A tyrosine on one helix of the target, a metal-sensitive transcriptional repressor from Thermosporothrix, marked a nonpolar patch flanked by arginines on one side and aspartates on the other. A 66-residue minibinder was modelled against this site. All structures were predicted, and every verdict on binding was computed from them rather than measured.

Target sequence: MKEQERYEYLRRQIRKECKRIRQLLRDGVTPEHARTIRRCNQRIAQCVLQLDQCIGRDRTDDILARIYIRLGLVNVNVRSLTPSVIAEIHE

Starting binder: LEDAIEMYLDDLILFRRVYRKSKEAQEAIDLVEKLLKEALKSPKGEEIFKIAEKIYYEHLAVNPNQ

The binder's first helix laid Leu14, Phe15 and Val18 against that tyrosine, Tyr68. Its Asp3, Glu6 and Asp10 paired with target arginines, and its Arg17, Arg20 and Lys21 with target aspartates. Each round edited the template, meaning the best design so far.

Round 1 combined R17Y with Y57F and greatly underperformed the template in silico. Binder Arg17 had formed salt bridges with target Asp52 and Asp61, whereas Tyr57, in the binder's third helix, only grazed target Asn75. The variant could not be placed reliably, and the lost positive charge seemed the likelier cause.

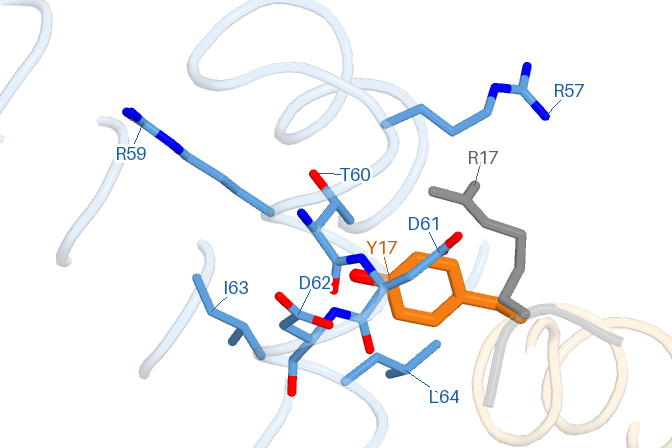
R17Y on the earlier pose near target Arg57 and Asp61, with the old side chain gray, the new orange and target residues blue. Each close-up shows one of several predicted models, with close polar atoms joined by dashes; only those that persist from model to model count as bonds in the text.

In round 2, F15R and E24L roughly matched the template. Binder Phe15 had rested on target Tyr68 and Val74. Arginine kept the tyrosine contact and hydrogen-bonded to the backbone of target Leu73, perhaps offsetting hydrogen bonds lost elsewhere. Position 24, in the binder's second helix, stayed clear of the target.

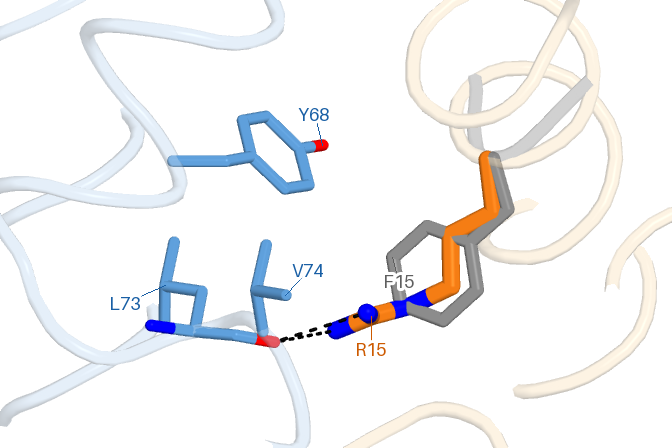
F15R beside target Tyr68, Leu73 and Val74.

Round 3 introduced A4P, which outperformed the template in silico by a wide margin and was carried forward. The alanine had made no lasting contact, and proline merely brushed target Ala34. Binder Tyr19 gained target Val78, while binder Leu14 left target Tyr68. These small changes hardly explained the gain, although proline may have steadied the start of the helix.

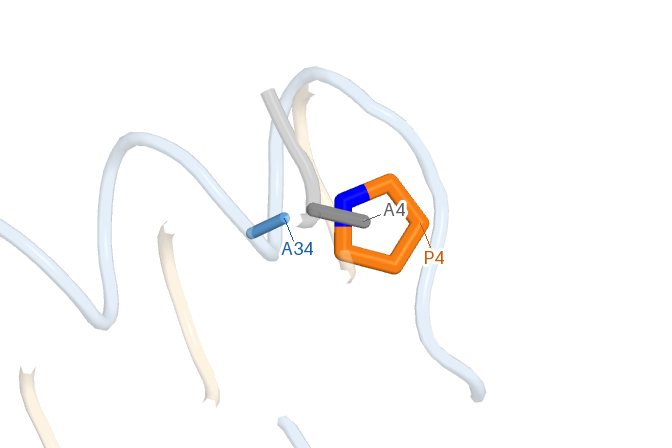
A4P beside target Ala34.

H59Y and V62K, in round 4, made little difference. Either ring at binder position 59 lay against target Leu81. In the binder's terminal loop, Lys62 gave up valine's packing with target Leu73 and Val74 but kept the backbone hydrogen bond to Leu73, an interaction that needs no particular side chain.

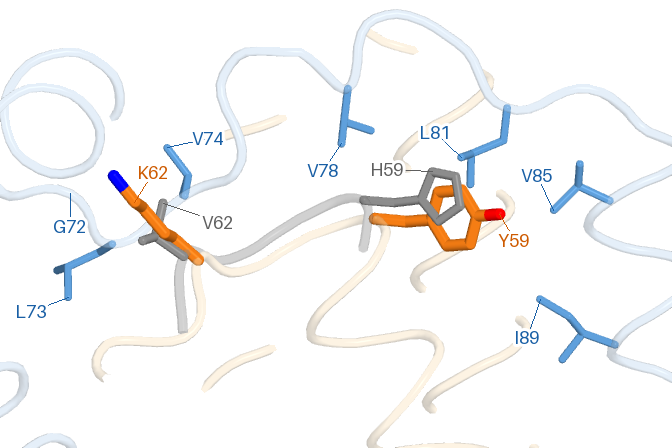
V62K and H59Y with target Gly72, Leu73, Val74 and Leu81.

With L60Q and N65Y, round 5 underperformed badly in silico. Binder position 60 lost its backbone hydrogen bond to target Asn75, and position 65 its light contact around target Leu25. The binder shifted, parting its Asp3 from target Arg35. Either edit might have unseated the terminal segment.

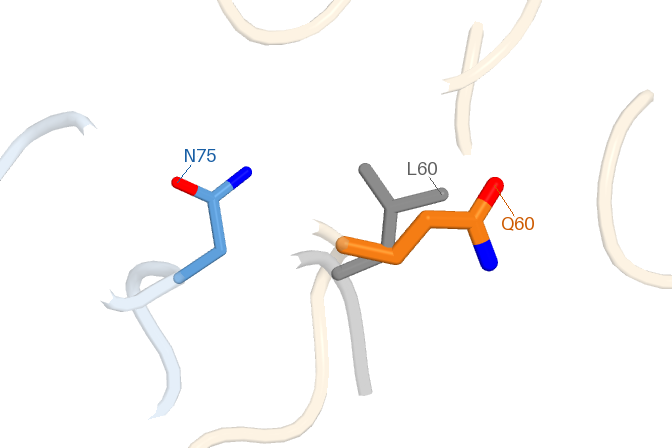
L60Q near target Asn75, with the old binder laid onto the new pose.

Round 6 paired F15E with I55R and heavily underperformed in silico. Binder Phe15 had covered target Tyr68 and Val74, and binder Ile55 had met target Ile89. Neither replacement held a contact, and the pose moved. Charges probably suited these nonpolar surfaces poorly, although arginine, with its longer hydrocarbon stem, had been tolerated at 15.

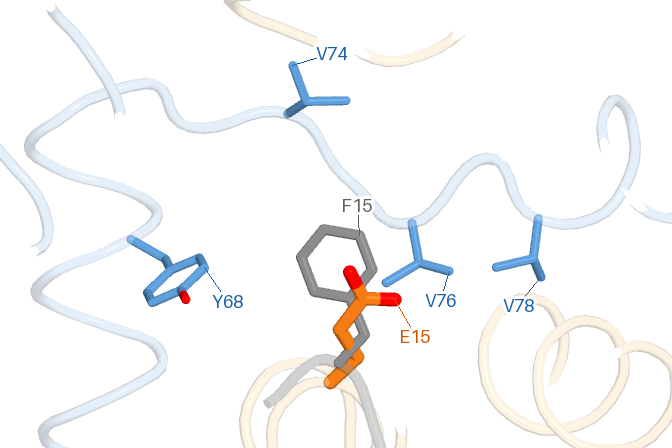
F15E with target Tyr68, Val74, Val76 and Val78.

The edits of round 7, R20H and A61V, underperformed by a large margin in silico. In the loop after the binder's first helix, His20 still touched target Asp61 but lacked arginine's salt bridges to it and Asp58. Binder Val61 gained packing against target Leu25. A mostly neutral histidine was plausibly a poor partner for the acidic patch.

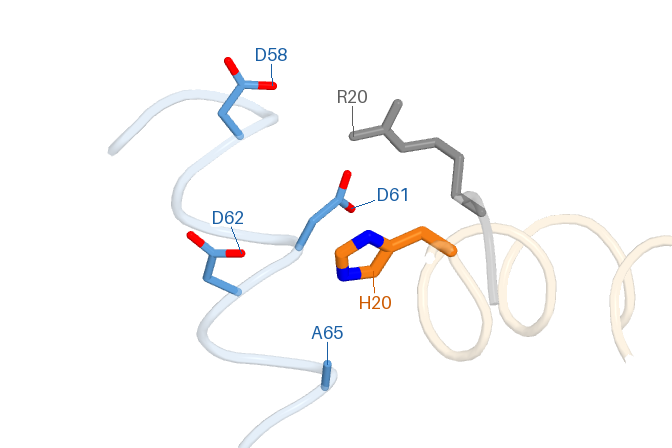
R20H among target Asp58, Asp61, Asp62 and Ala65.

Round 8 tested D11N alone and finished level with the template. Both side chains hydrogen-bonded to target Asn41, suggesting that this first-helix position did not need a charge.

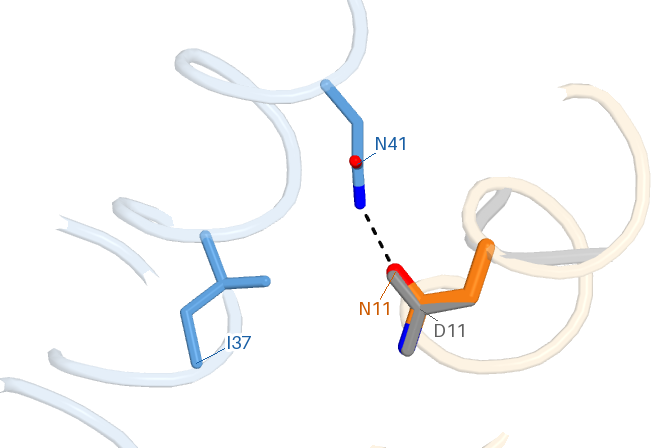
D11N beside target Ile37 and Asn41.

R17H and R20A followed in round 9 and severely underperformed in silico. The two binder arginines had bridged target Asp52, Asp58 and Asp61, and without them no dependable pose emerged. This supported their joint role as an electrostatic anchor.

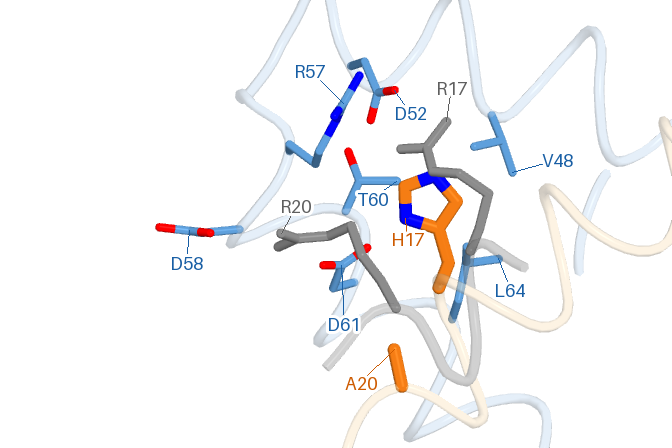
R17H and R20A with target Asp52, Arg57, Asp58 and Asp61.

In round 10, A25Y and L31T performed on a par with the template. On the binder's second helix, Tyr25 traded alanine's packing against target Val78 for a hydrogen bond to the backbone of target Asn77, while Thr31 lost leucine's contact with target Ile89. Gains and losses may have cancelled.

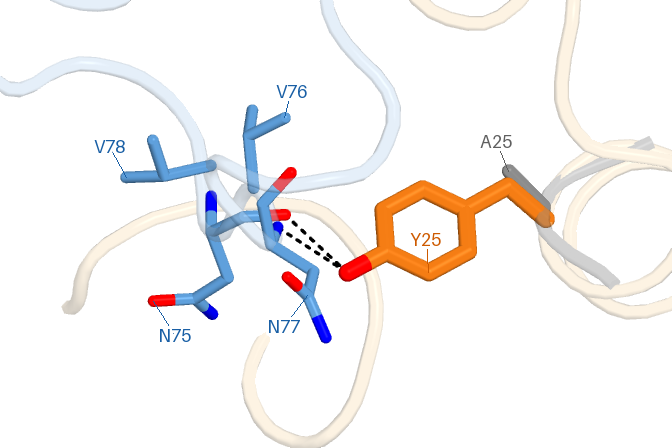
A25Y beside target Asn75, Val76, Asn77 and Val78.

Round 11 made Y57S and E58R in the third helix, and the variant strongly underperformed in silico. Both original residues had only skimmed target Asn75. Binder Ser57 made no stable contact, while Arg58 gained a salt bridge to target Glu88 and a backbone hydrogen bond to Asn75. However, binder Val62 lost its packing and backbone bond with target Leu73, which may have cost more.

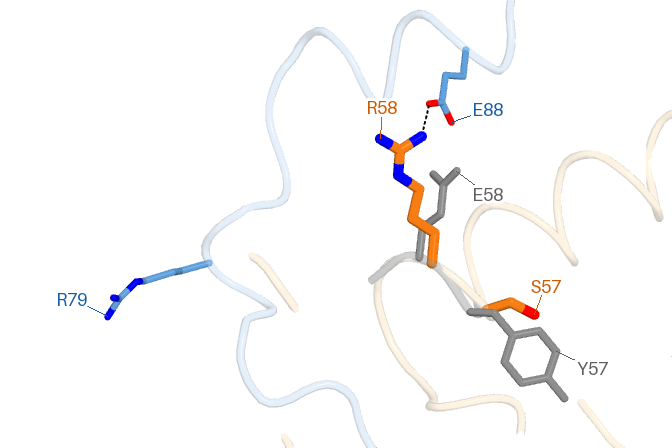
E58R and Y57S with target Arg79 and Glu88.

L14V, the sole edit of round 12, underperformed in silico. Binder Leu14 had fitted against target Asn41, Ile44 and Ala45, whereas valine exchanged Ala45 for Tyr68. The shorter, beta-branched residue probably filled the space less well, and it is also less favorable in a helix.

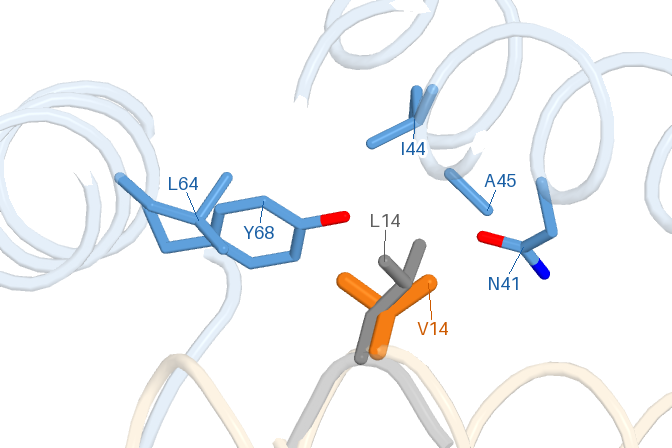
L14V among target Asn41, Ile44, Ala45 and Tyr68.

Round 13 brought E6K and V62I, which together outperformed the template in silico and were both retained. Binder Lys6 still lay against target Arg38, but like charges replaced the salt bridge. Binder Ile62 kept the backbone bond to target Leu73 while its packing moved from that residue to Asn75. The larger nonpolar side chain may have fitted this target loop better, but neither edit was tested alone.

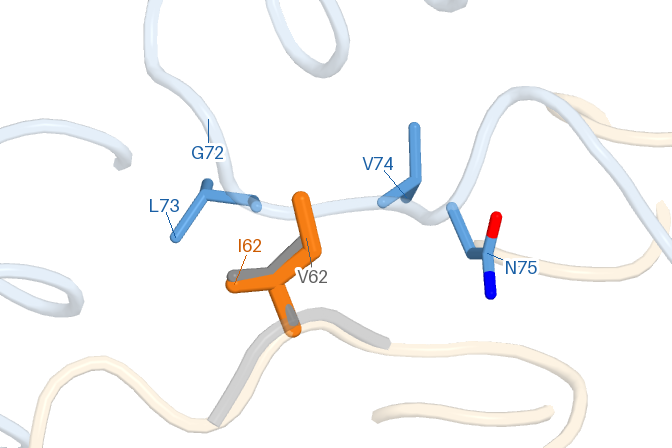
V62I against target Gly72, Leu73, Val74 and Asn75.

In round 14, a variant with D11T and A25K outperformed in silico and became the template. Binder Thr11 preserved the hydrogen bond to target Asn41. Binder Lys25 only grazed target Val78, where alanine had packed, and binder Tyr19 lost that contact too. The contacts did not account for the improvement.

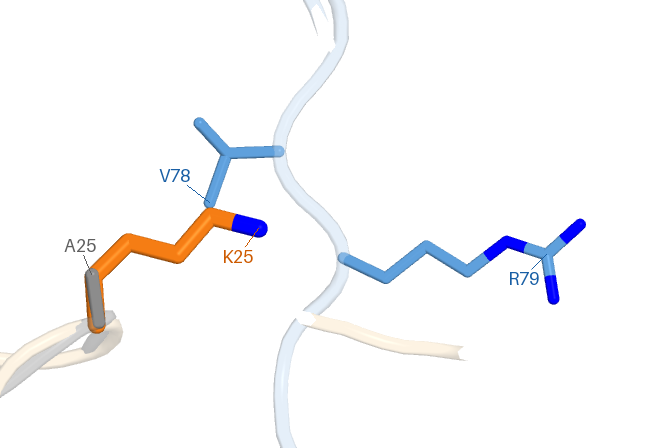
A25K near target Val78 and Arg79.

A28N left performance essentially unchanged in round 15. Binder Ala28, on the second helix, had scarcely reached target Leu81, and asparagine made no persistent contact, so there was apparently little to lose.

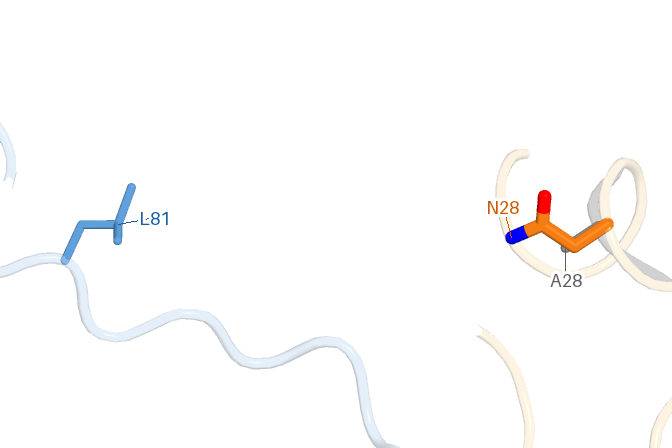
A28N near target Leu81.

Round 16 joined I51F to E58A and underperformed drastically in silico. In the binder's third helix, Ile51 had lacked a regular target partner, and Glu58 had only brushed target Asn75 and Arg79. Such slight contacts could not explain why no trustworthy pose was found. The bulkier phenylalanine might have disturbed the binder's own fold.

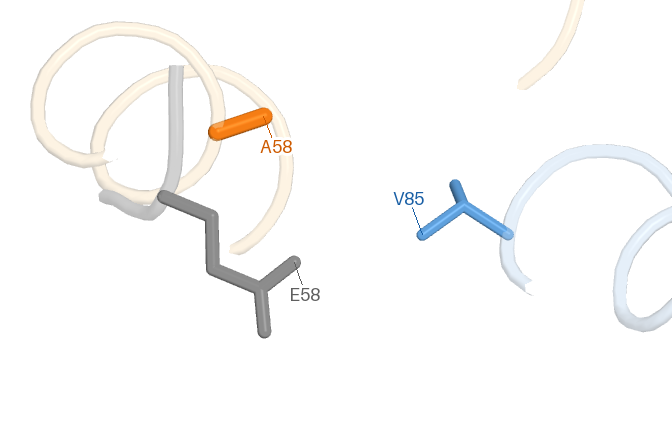
E58A on the earlier pose, near target Val85.

When round 17 introduced V18T and R20S, the design greatly underperformed in silico. Binder Val18 had nestled among target Leu64, Ala65 and Tyr68, and binder Arg20 had paired with target Asp58 and Asp61. The variant had no reliable placement, plausibly because one edit put a hydroxyl on a nonpolar patch and the other removed a complementary charge.

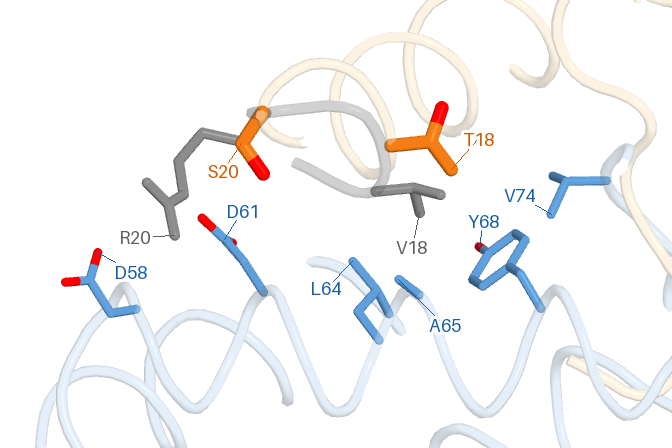
R20S and V18T on the earlier pose, with target Asp58, Asp61, Leu64 and Tyr68.

D10E and L35E, in round 18, underperformed sharply in silico. Binder Glu10 kept the salt bridge to target Arg38, but binder Glu35 lost leucine's packing against target Ile89. The pose shifted, and binder Ile62 lost its backbone bond to target Leu73. A carboxylate at a hydrophobic contact was the more likely cause.

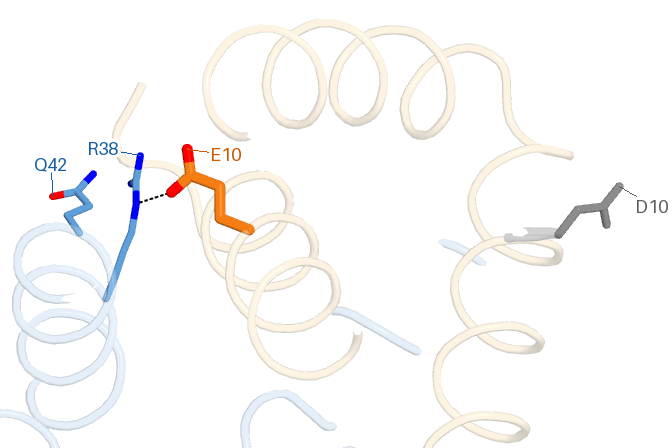
D10E near target Arg38 and Gln42, with the old binder laid onto the new pose.

Round 19 combined P4W and H59L, which underperformed the template in silico by a wide margin. Binder Trp4 spread over target Val29, Thr30 and Ala34, well beyond proline's reach, but binder Leu59 lost histidine's contacts with target Arg79 and Leu81. The backbone bond from binder Ile62 to target Leu73 also broke. Added packing at one end apparently could not repay losses at the other.

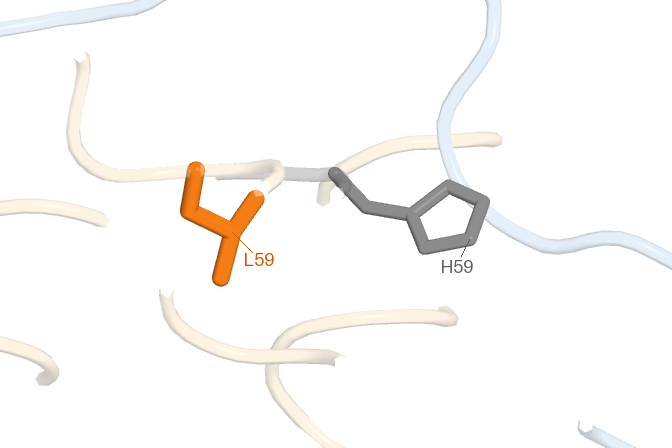
H59L, with the old binder laid onto the new pose.

The best design was therefore that of round 14, carrying A4P, E6K, D11T, A25K and V62I. It far outperformed the starting binder in silico, and its interface was predicted with confidence.

Final binder: LEDPIKMYLDTLILFRRVYRKSKEKQEAIDLVEKLLKEALKSPKGEEIFKIAEKIYYEHLAINPNQ

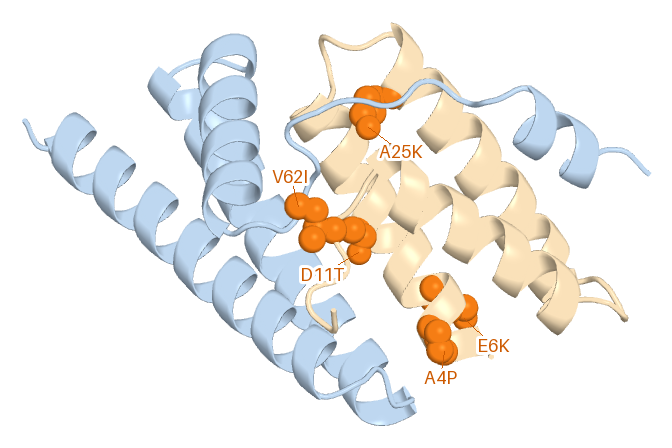
The final complex, with the target pale blue, the binder pale orange and side chains that differ from the start as orange spheres.

The predictions favored a binder whose first helix matched the target's chemistry along its length. Nonpolar Met7, Leu14, Phe15 and Val18 covered the target surface from Val29 to Tyr68 and Val74, with leucine preferred to valine at 14. Binder Arg17 and Arg20 engaged the target's aspartates, and binder Asp3 and Asp10 its arginines. Aspartate, asparagine or threonine at position 11 could each hydrogen-bond to target Asn41, and proline at position 4 gave the one large gain traceable to a single edit.

Beyond that helix, the predictions favored Leu35 and His59 against the target's Ile89 and Leu81, respectively, and a terminal loop holding the backbone of position 62 against target Leu73. They argued against removing either anchoring arginine, placing carboxylates on nonpolar patches, or gaining new contacts at the expense of that backbone bond, although each of these cautions rested on paired edits.